Shaping a minibinder against an Xre family antitoxin

The starting design is an 81-residue minibinder that rests two helices against its target, an Xre family antitoxin. All structures and binding effects here are computed estimates that await experimental confirmation.

Target sequence: MRNQKLYESVRKYIDKYYIDRHEEDAVESYAVESIQKTKATDTISLTLPVNRNIESLMGQMDETFSQRLLRLIDERGMTDSEAYNKAYVDRRHFSKIRKDVNYSPNKKTVLAFAIALELSIDEAKDLLNSAGFALSRSSKTDIIVAYFLQNKIYDMFEINEILDAYGQPIFE

Starting design: SGEGKEYLAELQREKKQLMDIIQERMNYLQRRLAESSSPEERRKIRAEMMEYDLKMLPPYRAVMKRIRAAYRWVKEEKAAQ

Structure prediction before any mutation:
Amino acid sequence: MRNQKLYESVRKYIDKYYIDRHEEDAVESYAVESIQKTKATDTISLTLPVNRNIESLMGQMDETFSQRLLRLIDERGMTDSEAYNKAYVDRRHFSKIRKDVNYSPNKKTVLAFAIALELSIDEAKDLLNSAGFALSRSSKTDIIVAYFLQNKIYDMFEINEILDAYGQPIFE
Amino acid sequence: SGEGKEYLAELQREKKQLMDIIQERMNYLQRRLAESSSPEERRKIRAEMMEYDLKMLPPYRAVMKRIRAAYRWVKEEKAAQ
């Protein structure tokens, strides 16, 4: 009963946000070849690409993935093992994250922690960005996870059932 | 061949039975959580949910691994026609 309502709700969400790369890529690649896209920058970006104040601006850089994850775990009053067990990450993998401040996770690991820590969609985007990722409208995995985060549903089994129904790799 | 499709259907029924068991327990715990007004009881219920999740992950992984293998076999049989 609940699963049928959940499946319909997720389907509508995918229909709303999913961009089929094959169709868009074909149309966009034809059009993009004739238009050179140059990002108009705000008042400081073009003026500062190599200015001598870059070290001062770099001192304002955001946390690394490791730093942000560990802070989020602490803020939620979780132990390390509570966090990594909920994310389906083993102890040895988490030890690498804790020991290496510049640890480079795969995207699936970042999404798993976003679910495990019960992050808001905005907190999840920040965690992804700290690892060099973003949510993509051309990824059904990303859209499905975004749906669950936005609706504050953090049950890995429910998420995995939807992922599998759409041919996506599950969290495991 | 129909054998691959039949095996896949059986595995999907096994997964469905497992998911029904998991969902019944999780729905119960979620209801208890919604009815709880005590922070300490809510913490205990969340701990029960995490323990149950980890308990049920291995059998879920096992059936999903078999389903993925069966799906690949069915796909390979179609390509060989």
């Amino acid at each position: 009963m609940r699963n049928q309502k959940l499946y319909e709700s997720v389907r509508k969400y995918i229909d709303k946000y999913y961009i089929d790369r094959h169709e868009e890529d074909a149309v966009e690649s034809y059009a993009v070849e004739s238009i050179q896209k140059t990002k108009a920058t705000d008042t400081i970006s073009l003026t500062l690409p190599v200015n001598r104040n870059i070290e001062s601006l770099m001192g304002q850089m955001d946390e690394t993935f490791s730093q942000r994850l560990l802070r989020l775990i602490d803020e939620r009053g979780m132990t390390d093992s509570e966090a990594y067990n909920k994310a389906y990450v083993d102890r040895r993998h988490f030890s690498k994250i804790r020991k290496d401040v510049n640890y480079s996770p795969n995207k699936k690991t970042v999404l798993a922690f976003a679910i495990a820590l019960e992050l808001s969609i905005d907190e999840a985007k920040d965690l992804l960005n700290s690892a060099g990722f973003a949510l993509s409208r051309s990824s059904k995995t990303d859209i499905i996870v975004a749906y669950f985060l936005q609706n504050k549903i953090y049950d890995m089994f429910e998420i995995n059932e939807i992922l599998d129904a759409y041919g996506q790799p599950i969290f495991e | 061949s129909g054998e691959g499709k039949e095996y896949l259907a059986e595995l999907q029924r096994e997964k469905k039975q497992l998911m029904d068991i998991i969902q019944e327990r999780m729905n119960y715990l979620q209801r208890r959580l919604a009815e709880s007004s005590s922070p300490e009881e809510r913490r205990k219920i969340r701990a029960e949910m995490m323990e149950y999740d980890l308990k049920m992950l291995p059998p879920y992984r096992a059936v999903m691994k078999r389903i993925r293998a069966a799906y690949r076999w069915v796909k390979e049989e179609k390509a060989a026609q």

The binder's first helix lays Met19 and Ile22 against the target's Phe157, while Lys15 pairs with the target's Glu161 and Asp164. Its second helix, including Met50 through Arg68, runs from the target's Glu82 and Lys86, past Tyr88 and Phe157, to Glu172. The site thus mixes aromatic rings with acidic side chains. Every change below is made in the binder and compared with the working design, meaning the best so far.

Does changing aspartate 53 to phenylalanine and arginine 61 to lysine strengthen or weaken the predicted complex? Asp53 hydrogen-bonds to the target's Tyr88 and lies against Phe157, near the like-charged Asp155; Arg61 hydrogen-bonds to the target's Glu172 backbone. The pair weakens it. The binder settles elsewhere, with Phe53 against the target's Ile54, Leu57, Met58 and Met61, and Lys61 against its Asp62. Losing both hydrogen bonds may loosen the original placement.

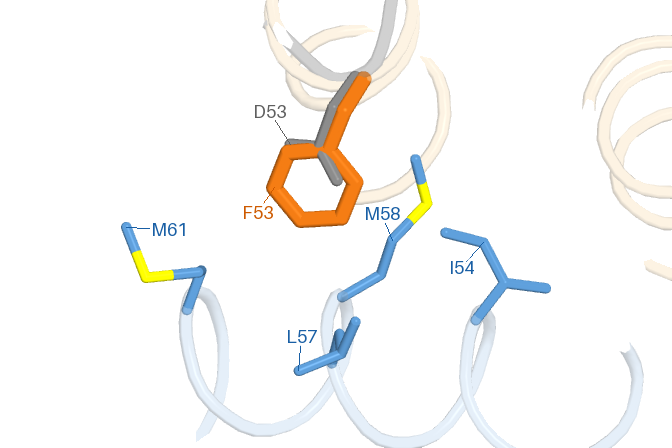
Aspartate 53 to phenylalanine, overlaid in the new pose by target Ile54, Leu57, Met58 and Met61, with the old side chain gray, the new orange and the target blue. The close-ups each come from a single predicted structure, whose polar contacts are dashed; the description keeps to bonds found in a majority of the models.

Is aspartate 53 to leucine with methionine 56 to glutamine predicted to improve on the working design? Both original residues touch the target's Phe157. No, it is a large step backward. The binder shifts, leaving Leu53 grazing the target's Leu57 and Met58, and Gln56 grazing Met58. Leucine cannot hydrogen-bond to the target's Tyr88, and glutamine is probably a poorer cover for an aromatic ring.

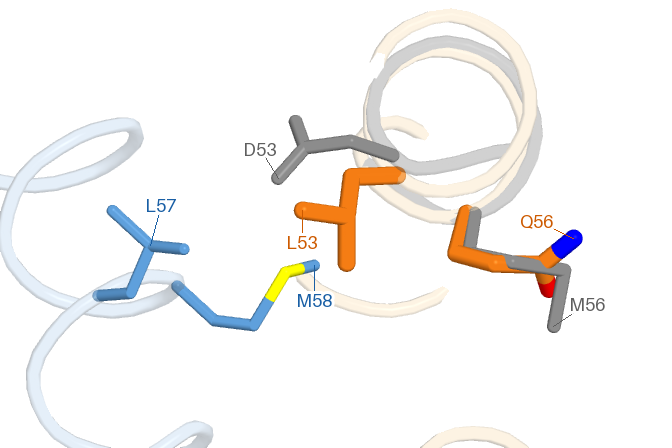
Aspartate 53 to leucine and methionine 56 to glutamine, overlaid in the new pose by target Leu57 and Met58.

Does tyrosine 60 to asparagine with methionine 64 to alanine weaken predicted binding? Tyr60 touches the target's Phe157, Asn160 and Ile170 and hydrogen-bonds to Glu161; Met64 covers the target's Asp164 and Ile170. Yes, it does. In a different pose, Asn60 meets the target's Thr79 and Ala64 its Gly77. Both replacements are probably too short to fill the original space.

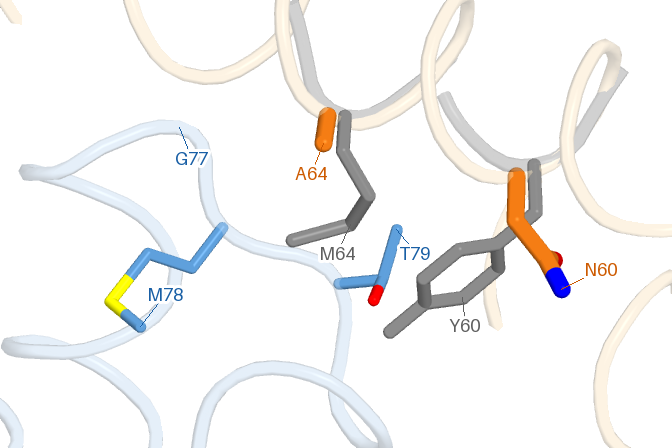
Tyrosine 60 to asparagine and methionine 64 to alanine, overlaid in the new pose by target Gly77, Met78 and Thr79.

Suppose we change leucine 54, which rests on the target's Asn85, to isoleucine, and arginine 61, beside the target's Glu172, to tyrosine. Would that be an upgrade? No, a large predicted downgrade, with no reliable placement for the binder. Removing a positive charge from beside the acidic Glu172 may contribute, as may isoleucine's different branching.

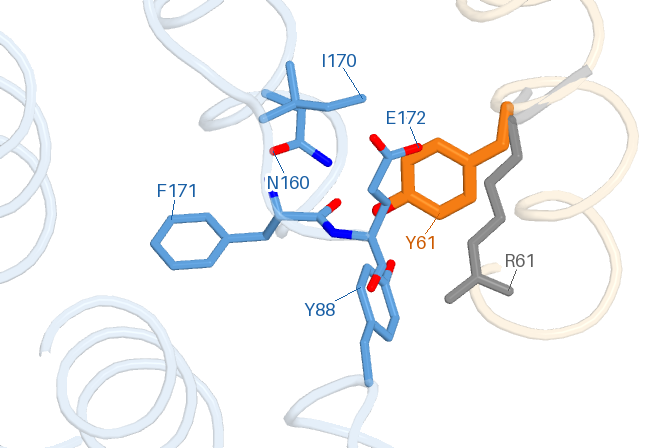
Arginine 61 to tyrosine, overlaid on the earlier pose near target Tyr88, Ile170 and Glu172.

Say we change leucine 57, which lies against the target's Tyr88, to histidine, and tyrosine 60, hydrogen-bonded to the target's Glu161, to tryptophan. Gain, loss or no real difference? A large predicted loss. His57 touches the target's Tyr88 and Glu172, and Trp60 keeps tyrosine's other neighbours but drops the bond to Glu161. That missing bond is a plausible cause, though histidine could share the responsibility.

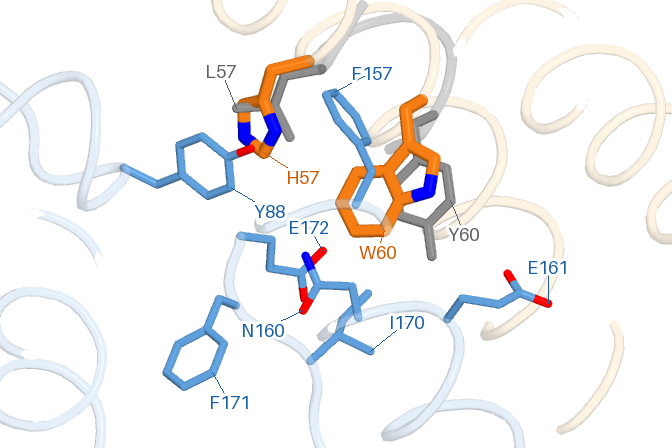
Tyrosine 60 to tryptophan and leucine 57 to histidine near target Tyr88, Phe157, Glu161 and Glu172.

Does glutamine 30 to phenylalanine with leucine 54 to asparagine give the target a stronger partner? Gln30 only brushes the target's Asp155, while Leu54 sits against its Asn85. No, a much weaker one is predicted, and its position is uncertain. An oily ring offers little to an aspartate, and asparagine supports a helix less well than leucine; either could matter.

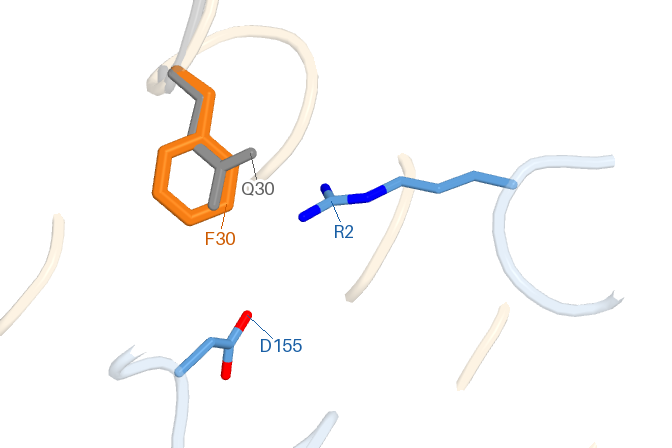
Glutamine 30 to phenylalanine, overlaid on the earlier pose near target Arg2 and Asp155.

Does asparagine 27 to threonine with leucine 57 to lysine strengthen or weaken the modelled complex? Asn27 skims the target's Arg2, and Leu57 contacts its Tyr88. The pair strengthens it, and both changes enter the working design. Thr27 hydrogen-bonds to the target's Arg2, while Lys57 keeps Tyr88 and also reaches Glu172. Lysine plausibly suits this spot by offering a hydrocarbon stem to the ring and a positive tip to the acid, but the two changes' contributions cannot be separated.

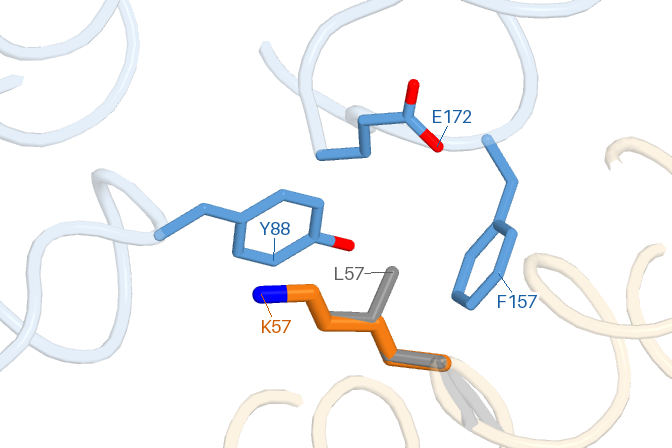
Leucine 57 to lysine near target Tyr88, Phe157 and Glu172.

Is isoleucine 22 to leucine with methionine 64 to glutamine an improvement? Ile22 touches the target's Phe157, and Met64 its Asp164 and Ile170. No, it is predicted to be a long step backward, with no dependable pose. Although the sizes hardly differ, glutamine brings a polar amide to the nonpolar Ile170, and leucine may fit Phe157 differently.

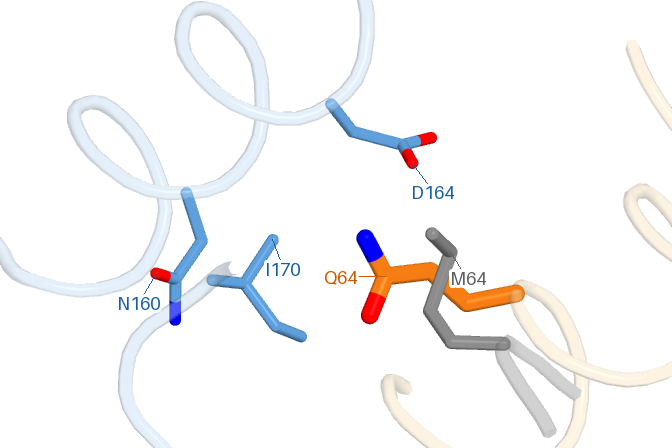
Methionine 64 to glutamine near target Asn160, Asp164 and Ile170.

Does threonine 27 to glutamate with aspartate 53 to leucine weaken binding? The original residues hydrogen-bond to the target's Arg2 and Tyr88, respectively. Yes, the predicted drop is large, and no trustworthy arrangement emerges. Leucine removes the like charge beside the target's Asp155, but also the partner for Tyr88, which may be the more important role.

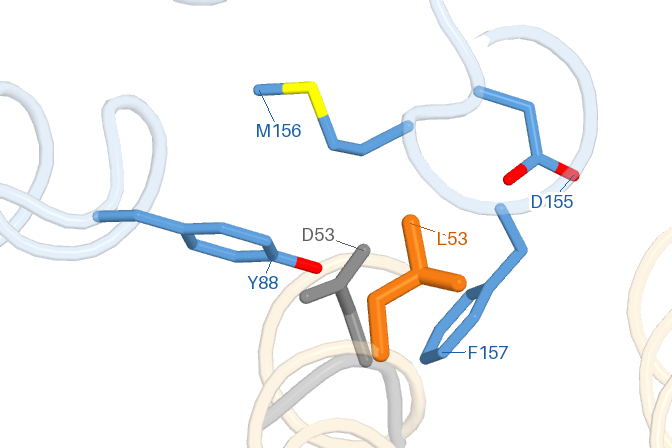
Aspartate 53 to leucine, overlaid on the earlier pose near target Tyr88, Asp155 and Phe157.

Suppose we change leucine 54 to isoleucine and arginine 61 to lysine, where they meet the target's Asn85 and Glu172. Would that be an upgrade? No, a predicted downgrade. Lys61 still touches Glu172, but Ile54 makes only glancing contact with Asn85, and the binder's Asp53 loses its bond to the target's Tyr88 and its closeness to Asp155. Even similar side chains can apparently disturb a neighbour.

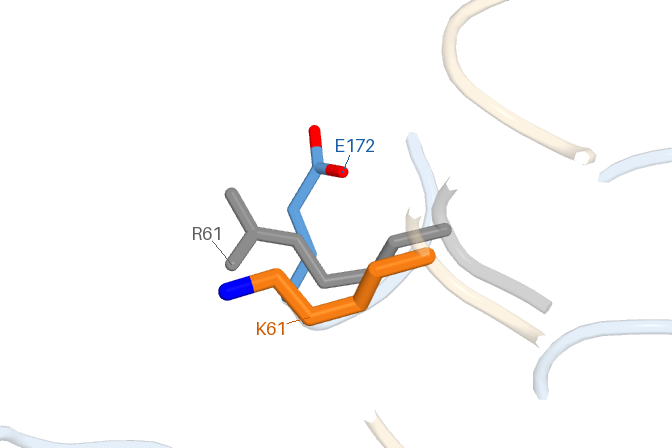
Arginine 61 to lysine beside target Glu172.

Say we change lysine 57, against the target's Tyr88 and Glu172, to glutamate, and methionine 64, against its Asp164 and Ile170, to lysine. Gain, loss or neither? A large predicted loss, leaving the binder without a convincing position. Glutamate probably repels Glu172, and lysine, though it might suit Asp164, brings a charge to the nonpolar Ile170.

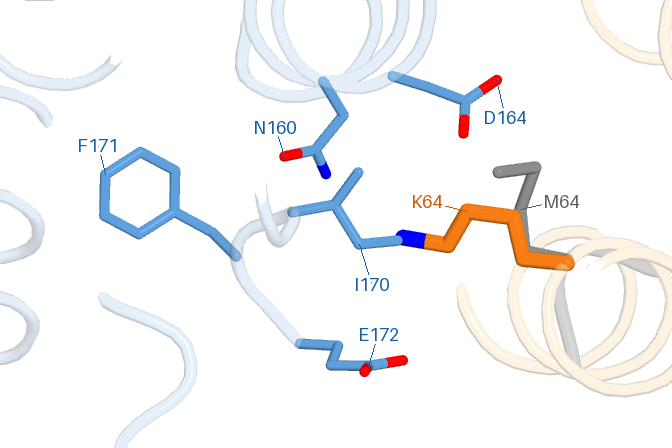
Methionine 64 to lysine, overlaid on the earlier pose near target Asp164, Ile170 and Glu172.

Does methionine 56 to glutamine with lysine 57 to arginine make a stronger partner? Met56 lies on the target's Phe157, and Lys57 on its Tyr88 and Glu172. No, a weaker one is predicted. Gln56 still meets Phe157, while Arg57 touches Tyr88 and Phe157 and hydrogen-bonds to the target's backbone at Asn85 and Lys86. However, the Glu172 contact disappears, as does the bond from the binder's Asp53 to Tyr88, so the new bonds may come at the expense of more useful interactions.

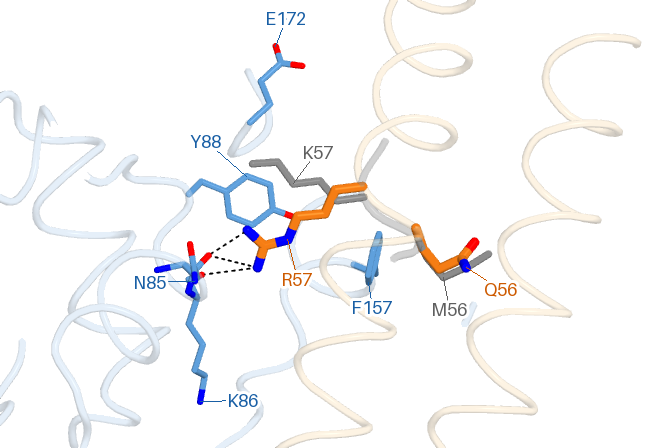
Lysine 57 to arginine and methionine 56 to glutamine near target Asn85, Lys86, Tyr88, Phe157 and Glu172.

Does glutamine 23 to valine with arginine 61 to lysine strengthen or weaken the predicted complex? Gln23 lightly touches the target's Asn3, and Arg61 lies against its Glu172. The pair weakens it. Val23 finds no steady contact, while Lys61 stays with Glu172. These small differences explain little, though every design with Lys61 has fallen behind, hinting that charge alone does not replace arginine.

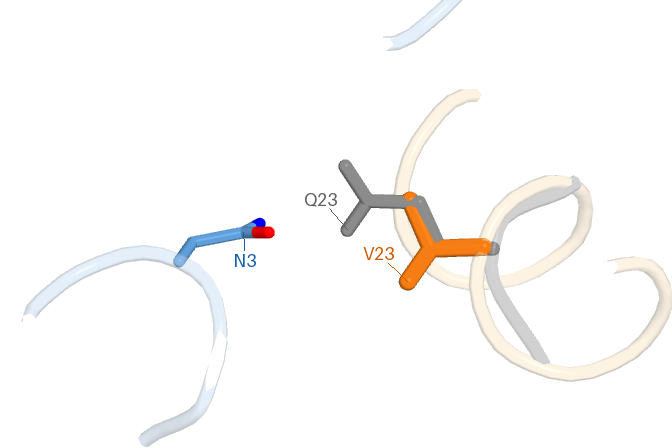
Glutamine 23 to valine near target Asn3.

Is tyrosine 60 to tryptophan with methionine 64 to glutamine an improvement? Tyr60 touches the target's Phe157 and Asn160 and bonds to Glu161; Met64 covers its Asp164 and Ile170. No, it is a major predicted step backward, and the pose is unresolved. Losing a hydroxyl and a nonpolar contact on successive helical turns probably undermines this part of the interface.

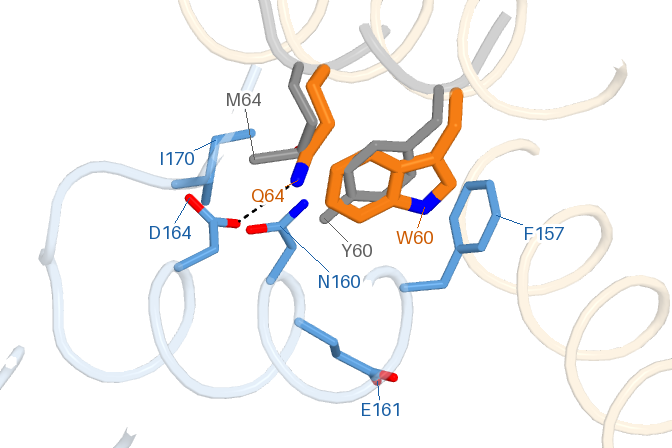
Tyrosine 60 to tryptophan and methionine 64 to glutamine near target Phe157, Glu161, Asp164 and Ile170.

Does methionine 26 to isoleucine with methionine 64 to alanine weaken binding? Met26 grazes the target's Asp155, and Met64 rests on its Asp164 and Ile170. Yes, predicted binding falls sharply. Ile26 still grazes Asp155, but Ala64 loses Asp164 and scarcely reaches Ile170. The binder's Asp53 is no longer close to Asp155, yet that relief evidently does not compensate. The lost coverage at position 64 is the likelier cause.

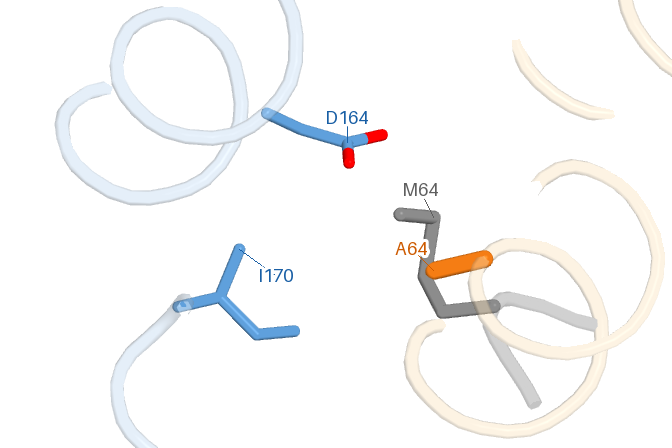
Methionine 64 to alanine near target Asp164 and Ile170.

Suppose we change aspartate 53 to leucine and tyrosine 60 to tryptophan, replacing residues that flank the target's Phe157 and hydrogen-bond to its Tyr88 and Glu161. Would that be an upgrade? No, a steep predicted downgrade, with no credible placement. Extra nonpolar bulk seems a poor substitute for these two directional bonds.

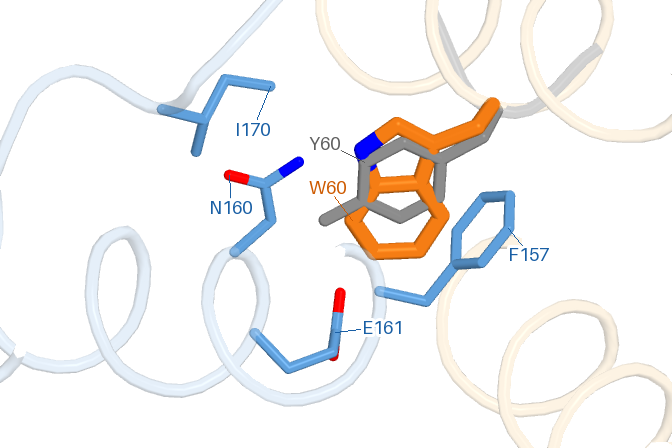
Tyrosine 60 to tryptophan, overlaid on the earlier pose near target Phe157, Asn160, Glu161 and Ile170.

Say we change lysine 15, salt-bridged to the target's Glu161 and Asp164, to arginine, and lysine 57, against its Tyr88 and Glu172, to phenylalanine. Gain, loss or neither? A predicted gain, and both changes join the working design. Arg15 keeps both salt bridges, while Phe57 retains Tyr88 and Glu172 and adds Phe157. A nonpolar ring plausibly fits well between the two target rings, so position 57 need not be charged, although Arg15 may share the credit.

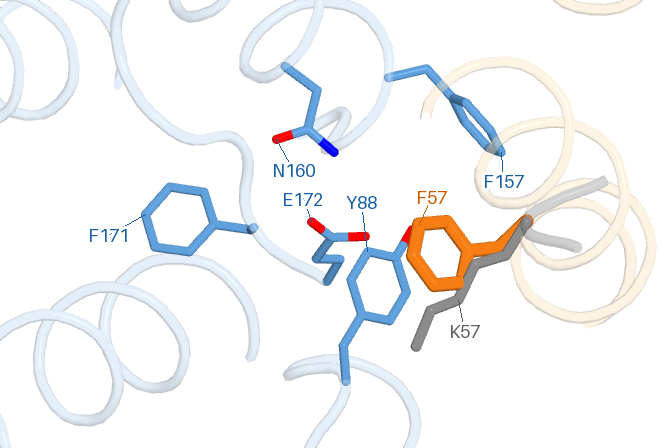
Lysine 57 to phenylalanine near target Tyr88, Phe157 and Glu172.

Does glutamine 23 to threonine with tyrosine 60 to aspartate give the target a stronger partner? Gln23 now hydrogen-bonds to the target's Asn3, and Tyr60 touches its Phe157 and Asn160 and bonds to Glu161. No, a far weaker one is predicted, without a reliable pose. Aspartate removes the ring and probably repels Glu161, while threonine may be too short for Asn3.

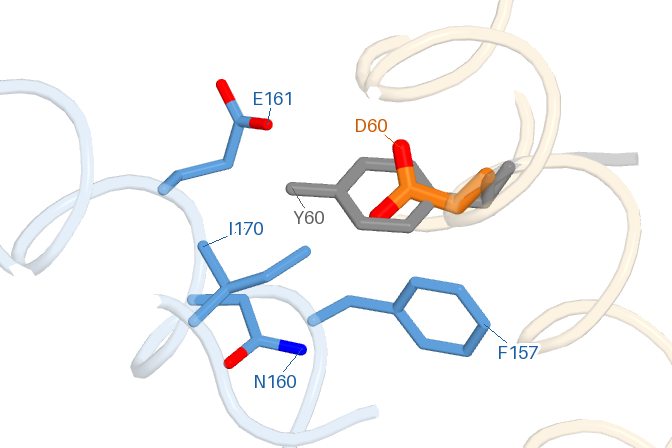
Tyrosine 60 to aspartate, overlaid on the earlier pose near target Phe157, Asn160, Glu161 and Ile170.

The best design overall carries lysine 15 to arginine, asparagine 27 to threonine and leucine 57 to phenylalanine. It is predicted to bind better than the start, with a confidently modelled interface.

Final design: SGEGKEYLAELQRERKQLMDIIQERMTYLQRRLAESSSPEERRKIRAEMMEYDLKMFPPYRAVMKRIRAAYRWVKEEKAAQ

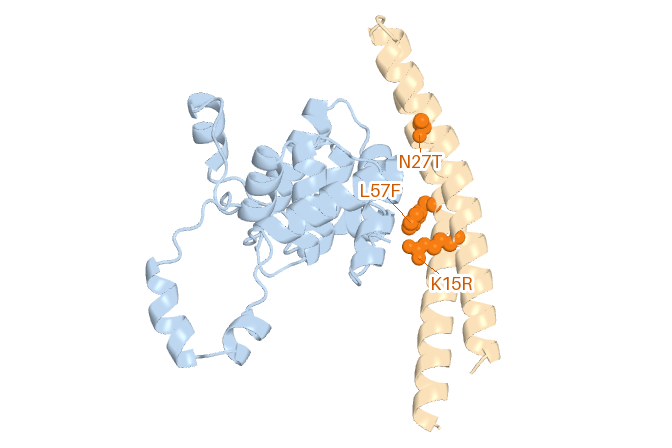
The final complex, with the target pale blue, the binder pale orange and side chains that differ from the start as orange spheres.

Because changes came in pairs, preferences at single positions remain inferences. The predictions favor nonpolar cover for the target's Phe157 from the binder's Met19, Ile22 and Phe57, the last also reaching Tyr88. They favor keeping the binder's Asp53 bonded to the target's Tyr88 despite the nearby Asp155, Tyr60 with both its ring and its bond to Glu161, and the long, nonpolar Met64 over Ile170.

Around this core, the predictions favor positive binder residues facing target acids: Arg15 at Glu161 and Asp164, Arg46 at Glu118, and Arg61 and Arg68 at Glu172. The binder's Leu54 against Asn85 and Gln23 bonded to Asn3 also appear worth keeping. They disfavor nonpolar replacements at binder position 53, acids at 57 or 60, tryptophan or a small residue at 60, and short or polar side chains at 64.